# Fitting a minibinder to a LuxR family regulator

A proline at the start of a helix gave this binding site its landmark: a nonpolar ring set among serines and threonines, close to a second helix bearing leucines and glycines. The target was a LuxR family transcriptional regulator from Bacteroidota, and its partner was a 94-residue minibinder. All structures and binding effects described here were inferred by computation, not observed in experiments.

Target sequence: MDIRVAIFEDNKSLRQGLFQLINGSDGFECVGAFEDCMNGLKNIEESRPDVVLMDIEMPGMNGIEAVKLIRQKFPELKICMQTIFEDSDKIFQSIQAGASGYILKTTSPSRILDFIRDTYEGGAPMSPSVASKVLNIVKQQSPYTAVNDFNLSDREKEILSCLVKGMSYKLIGSTCFISIDTVRGHIRSIYDKLHVHSKGEAIATAIKGNIV

Starting binder: SGRLIRKIQRFLQELDRVRRRYGPNADEPARRFVRAKGTPLYAEVERFDGDGALTSDEEALVWFVRAVYEDYEAGNFRILYRYLDVAVELLREQ

The binder met the target with its third and fourth helices. On helix 3, W63 lay against the target's proline, P109, along with L14, G17, L18, L21 and I112. Each candidate was compared with the template, meaning the best design up to that point.

## 1. F64→L

The F64→L variant was predicted to bind much more strongly than the starting design. On binder helix 3, phenylalanine had rested against target S13 and G17, whereas leucine only grazed G17. Meanwhile, binder A60 reached target L14 and binder I79 reached target G24. Glycine lets a neighboring helix approach closely, so the bulky ring may have been propping the surfaces apart. This candidate became the template.

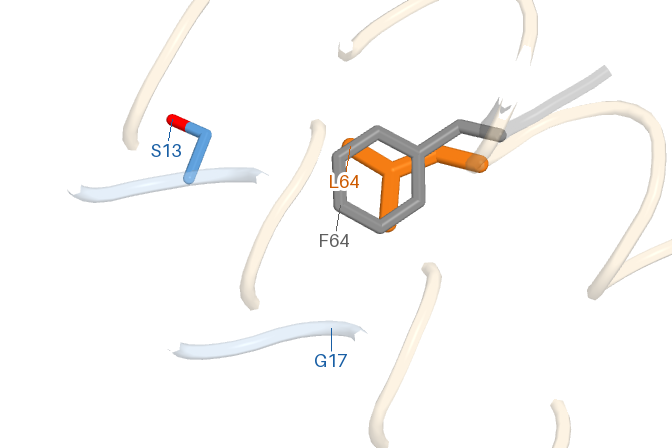
F64→L beside target S13 and G17, with the old side chain in gray, the new one in orange and target residues in blue. Throughout, dashed lines are the polar contacts of just the one model drawn; the text follows the consensus of the predictions, so the two can differ.

## 2. V86→L and L90→Y

Our calculations indicated that V86→L with L90→Y strongly disfavored complex formation. Both positions lay on binder helix 4, where V86 had touched target S13 and Q16, and L90 had touched S13. The candidate could not be placed reliably on the target. Crowding near the small serine was plausible, but neither change was tested alone. The template stood.

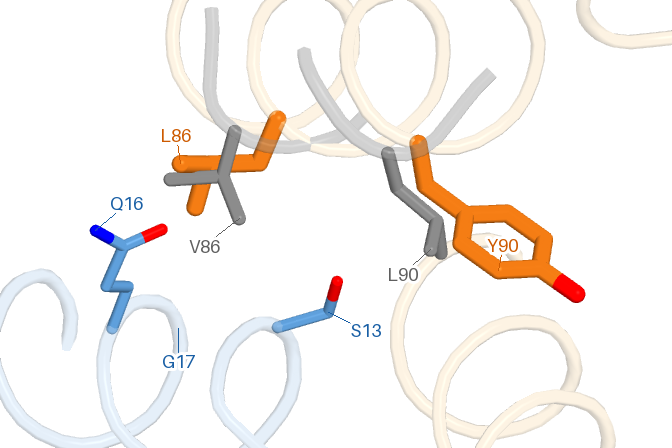
V86→L and L90→Y near target S13, Q16 and G17.

## 3. I79→Y

Compared with the template, I79→Y was predicted to reduce affinity. This helix 4 position met target G24 with either side chain, so the contacts did not explain the decline. Isoleucine was retained.

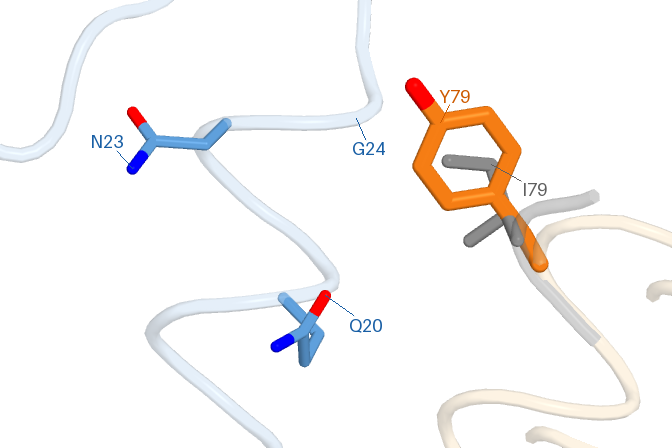
I79→Y with target Q20, N23 and G24.

## 4. W63→V and Y83→L

In modelled binding, the candidate carrying W63→V and Y83→L was severely impaired. It had no trustworthy bound arrangement and was dropped. In the template, binder W63 had spanned the nonpolar patch from target L14 to I112, while Y83 on helix 4 had covered target G17, Q20 and L21. Valine was probably too small to fill the tryptophan's place, although the pairing left that unproven.

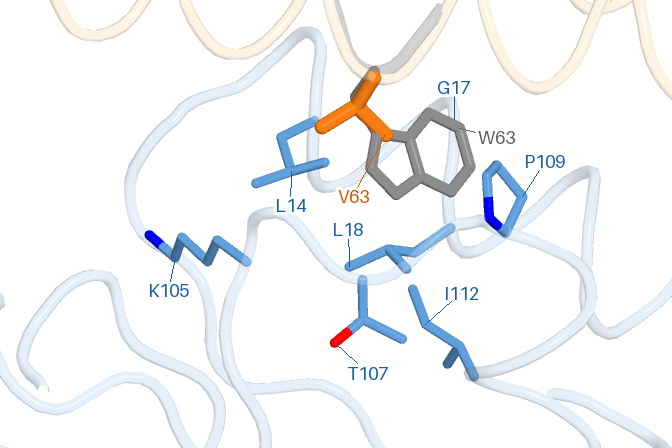
W63→V, overlaid on the template's pose, among target L14, G17, L18, P109 and I112.

## 5. R82→G

The R82→G variant was predicted to bind less strongly. Arginine on binder helix 4 had leaned against target Q20, which glycine scarcely reached, and binder I79 lost touch with target G24. Glycine both removes a side chain and tends to loosen a helix, and either effect could have contributed. The template kept R82.

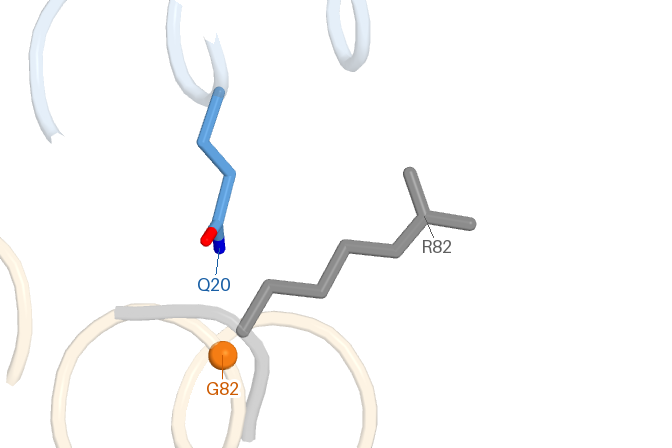
R82→G opposite target Q20.

## 6. S56→H and V86→L

The calculations indicated that S56→H with V86→L weighed heavily against complex formation. On binder helix 3, S56 had hydrogen-bonded to target N11. Histidine kept only the backbone bond, while bonding to target D10 and touching target E57. On helix 4, L86 stayed against target Q16 and made a backbone hydrogen bond to S13.

Elsewhere, binder E59 gained a salt bridge to target K105, but binder R66 shifted from target P109 to S108. Binder A60 and A67 also left target L14 and P109, respectively. The new polar contacts may have been poor compensation for lost nonpolar ones. Neither change was carried forward.

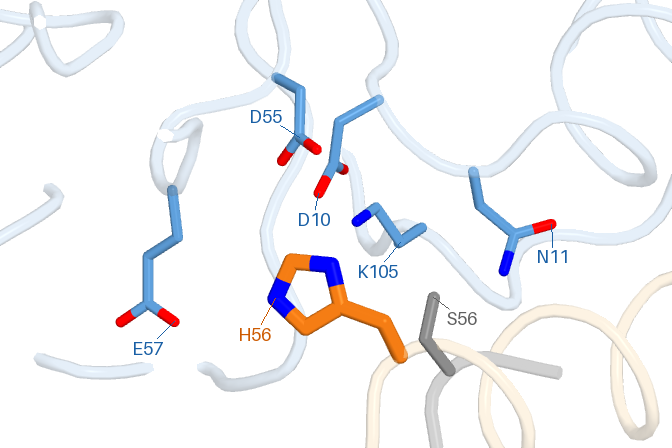
S56→H with target D10, N11, D55, E57 and K105.

## 7. D49→S

Relative to the template, D49→S was expected to reduce affinity sharply. This aspartate, in a binder loop, had only brushed target T106. Serine made no lasting contact, and binder I79 parted from target G24. Such modest differences did not account for so large an effect, though the aspartate may have helped shape the loop. D49 stayed.

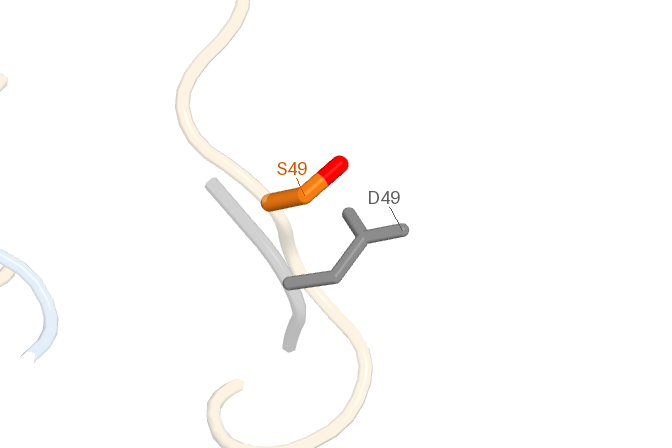
D49→S, with no target residue near enough to be drawn.

## 8. E59→F

Predicted binding improved in the E59→F variant. Glutamate on binder helix 3 had lain against target I84, while phenylalanine settled against target L14, K105 and T106. A ring can cover both a leucine and the carbon-rich parts of lysine and threonine, which probably suited this spot better than a charge did. The gain came despite the loss of binder S56's backbone hydrogen bond to target N11 and binder E70's bond to target S108. This candidate became the template.

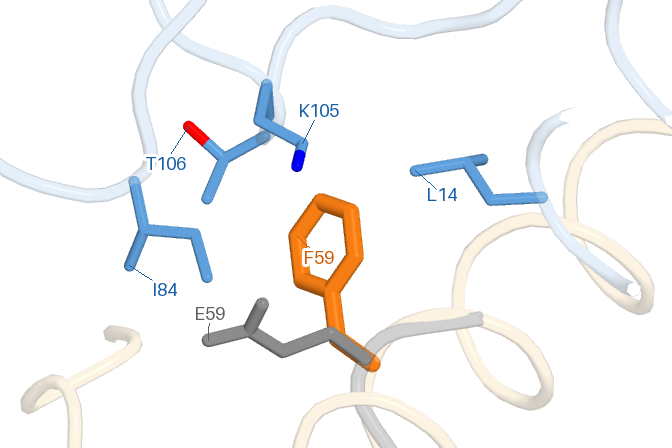
E59→F among target L14, I84, K105 and T106.

## 9. R82→G

On the template that now carried F59, the R82→G variant was expected to bind far less strongly. Contact with target Q20 again nearly vanished, and this time binder A60 separated from target L14. Setbacks on both templates suggested that R82 helped seat the binder beyond its own point of contact, and it was kept.

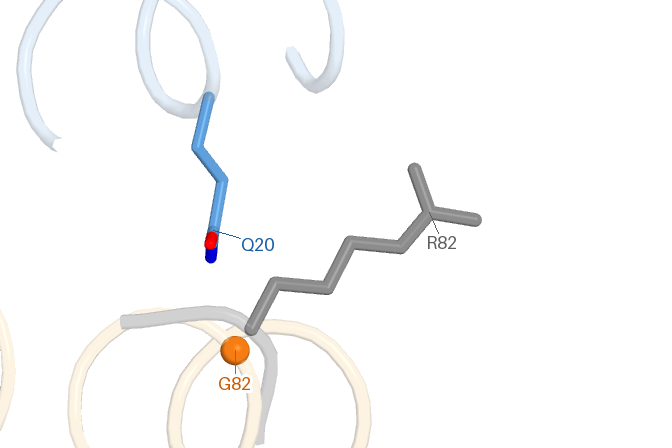
R82→G next to target Q20.

## 10. E70→N

Our calculations indicated that E70→N disfavored complex formation. From binder helix 3, glutamate had touched target P109 and hydrogen-bonded to the backbone and side chain of S110. Asparagine only just reached S110. The first turn of a helix exposes backbone NH groups that welcome a negative charge, so a shorter, neutral side chain was probably a poorer match. Binder A67 also lost target P109, and the change was set aside.

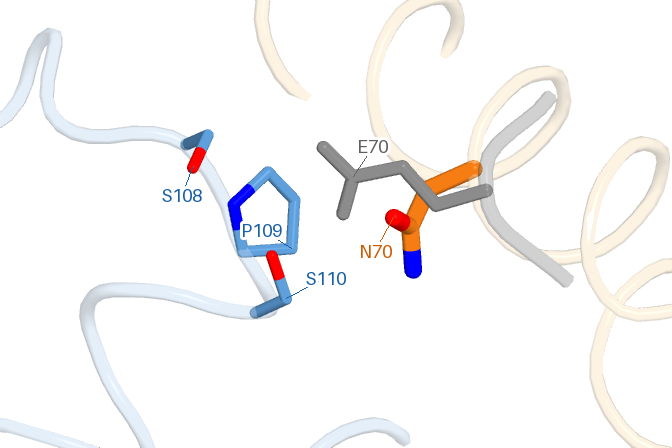
E70→N beside target S108, P109 and S110.

## 11. S56→N and R66→I

Together, S56→N and R66→I were predicted to lower affinity greatly. On the template's helix 3, S56 had hydrogen-bonded to target N11, while R66 had bonded to the backbone of target T106 and lain along P109. Isoleucine's side chain cannot donate such a bond, but without a dependable model of the complex, neither change could be singled out. The template remained as it was.

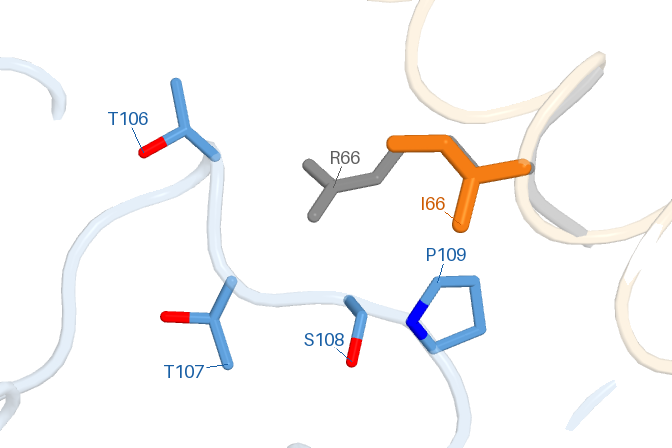
R66→I near target T106, T107, S108 and P109.

## 12. A67→G and L90→S

Computed binding was badly impaired by A67→G with L90→S. On binder helix 3, glycine retained little of alanine's contact with target P109. On helix 4, serine replaced leucine's packing against target S13 with a hydrogen bond.

Binder D51, A60 and W63 gained contacts with target T106, S13 and T107, respectively, but binder R66 and E70 left target P109, and binder Y83 left target Q20. Weaker packing around the proline was one possible cause. Both changes were discarded.

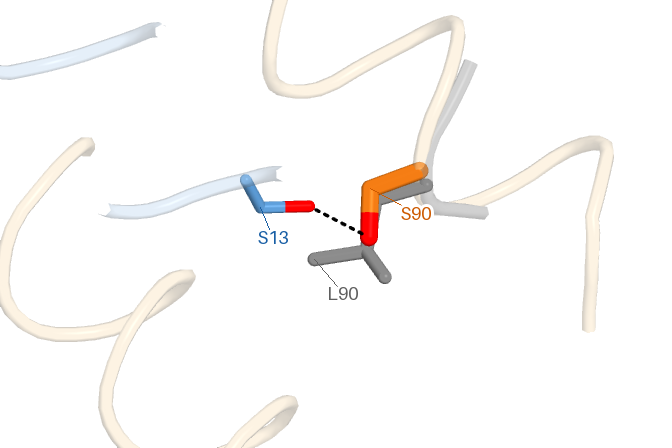
L90→S facing target S13.

## 13. A67→V

The A67→V variant was predicted to bind much more weakly. Valine still touched target P109, binder D51 reached target T106, and binder S56 regained its backbone bond to target N11. However, binder A60 lost target L14, and binder R66 lost its bond to the target's T106 backbone. The branched side chain may have nudged helix 3 out of place in a space suited to a methyl group. Alanine stayed.

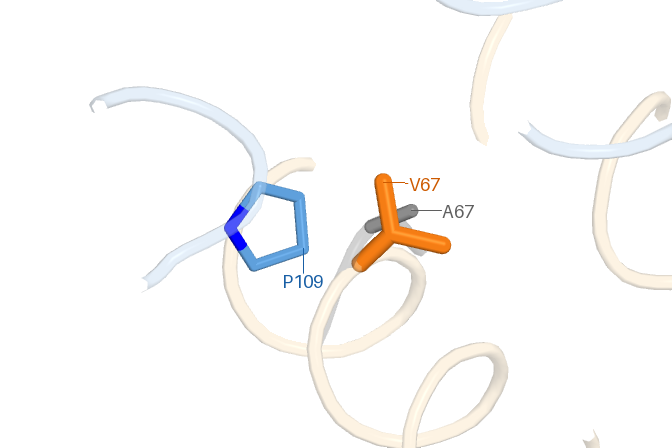
A67→V against target P109.

## 14. D51→Y and Y83→L

The calculations indicated that D51→Y with Y83→L favored complex formation. In a binder loop, D51 had lacked a stable partner, whereas tyrosine rested on target T106. On helix 4, L83 kept target G17 but gave up Q20 and L21, and binder I79 now reached L21. Binder E70 recovered its hydrogen bond to target S108 and moved its packing from P109 to S110. The benefit could have come from the loop contact, a closer fit of helix 4, or both. The pair entered the template.

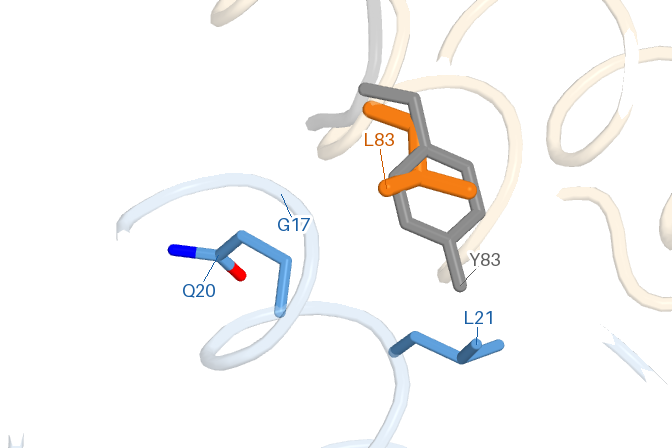
Y83→L with target G17, Q20 and L21.

## 15. E93→V

Compared with the template, E93→V was predicted to leave affinity about the same. Glutamate near the end of binder helix 4 had formed a salt bridge with target K12, while valine had no persistent contact. Salt bridges at an interface's edge often add little because water competes for both charges, which may have applied here. The template kept E93.

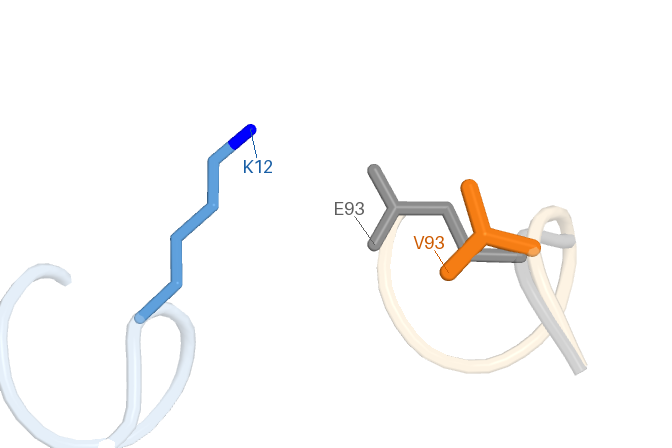
E93→V near target K12.

## The resulting design

The best design overall carried D51→Y, E59→F, F64→L and Y83→L. Its predicted binding was far better than that of the starting binder, and its interface was modelled with confidence.

Final binder: SGRLIRKIQRFLQELDRVRRRYGPNADEPARRFVRAKGTPLYAEVERFDGYGALTSDEFALVWLVRAVYEDYEAGNFRILYRLLDVAVELLREQ

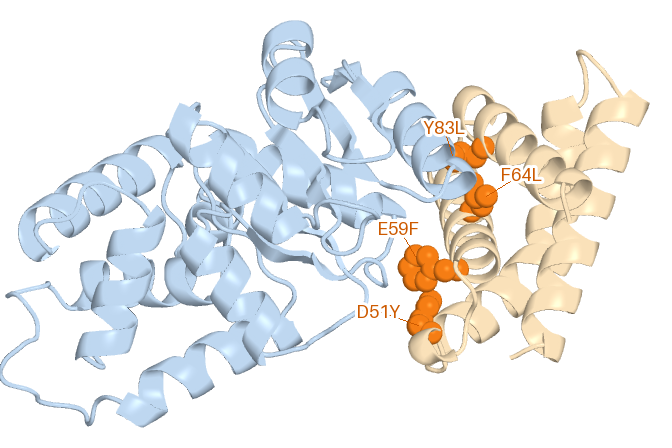
The final complex, with the target in pale blue, the binder in pale orange and side chains that differ from the start as orange spheres.

## What this target wants from a binder

The predictions favored a nonpolar center on binder helix 3. A large aromatic, W63, lay between the target's leucines and P109, while F59 covered target L14, I84, K105 and T106. Their neighbors were smaller: alanine at 60, leucine in preference to phenylalanine at 64, and alanine at 67 against the proline. Around this center, binder S56 and D57 hydrogen-bonded to target N11, binder R66 to the backbone of target T106, and the long, acidic binder E70 to target S108 and S110.

On binder helix 4, the favored design laid aliphatic I79, L83, V86 and L90 along the target from S13 to G24, with binder R82 against target Q20. The salt bridge from binder E93 appeared dispensable. In the binder's loop, the predictions preferred aspartate to serine at 49, and supported tyrosine at 51, though it was tested only alongside L83.

They argued against glycine at binder position 82, valine at 67, asparagine at 70 and tyrosine at 79. Shrinking W63, enlarging V86 and replacing S56, R66 or L90 also fared poorly, but only paired changes tested them. Overall, the predictions favored side chains sized to let both binder helices lie close to the target, and did not reward extra polar contacts gained at the expense of packing on target L14 and P109.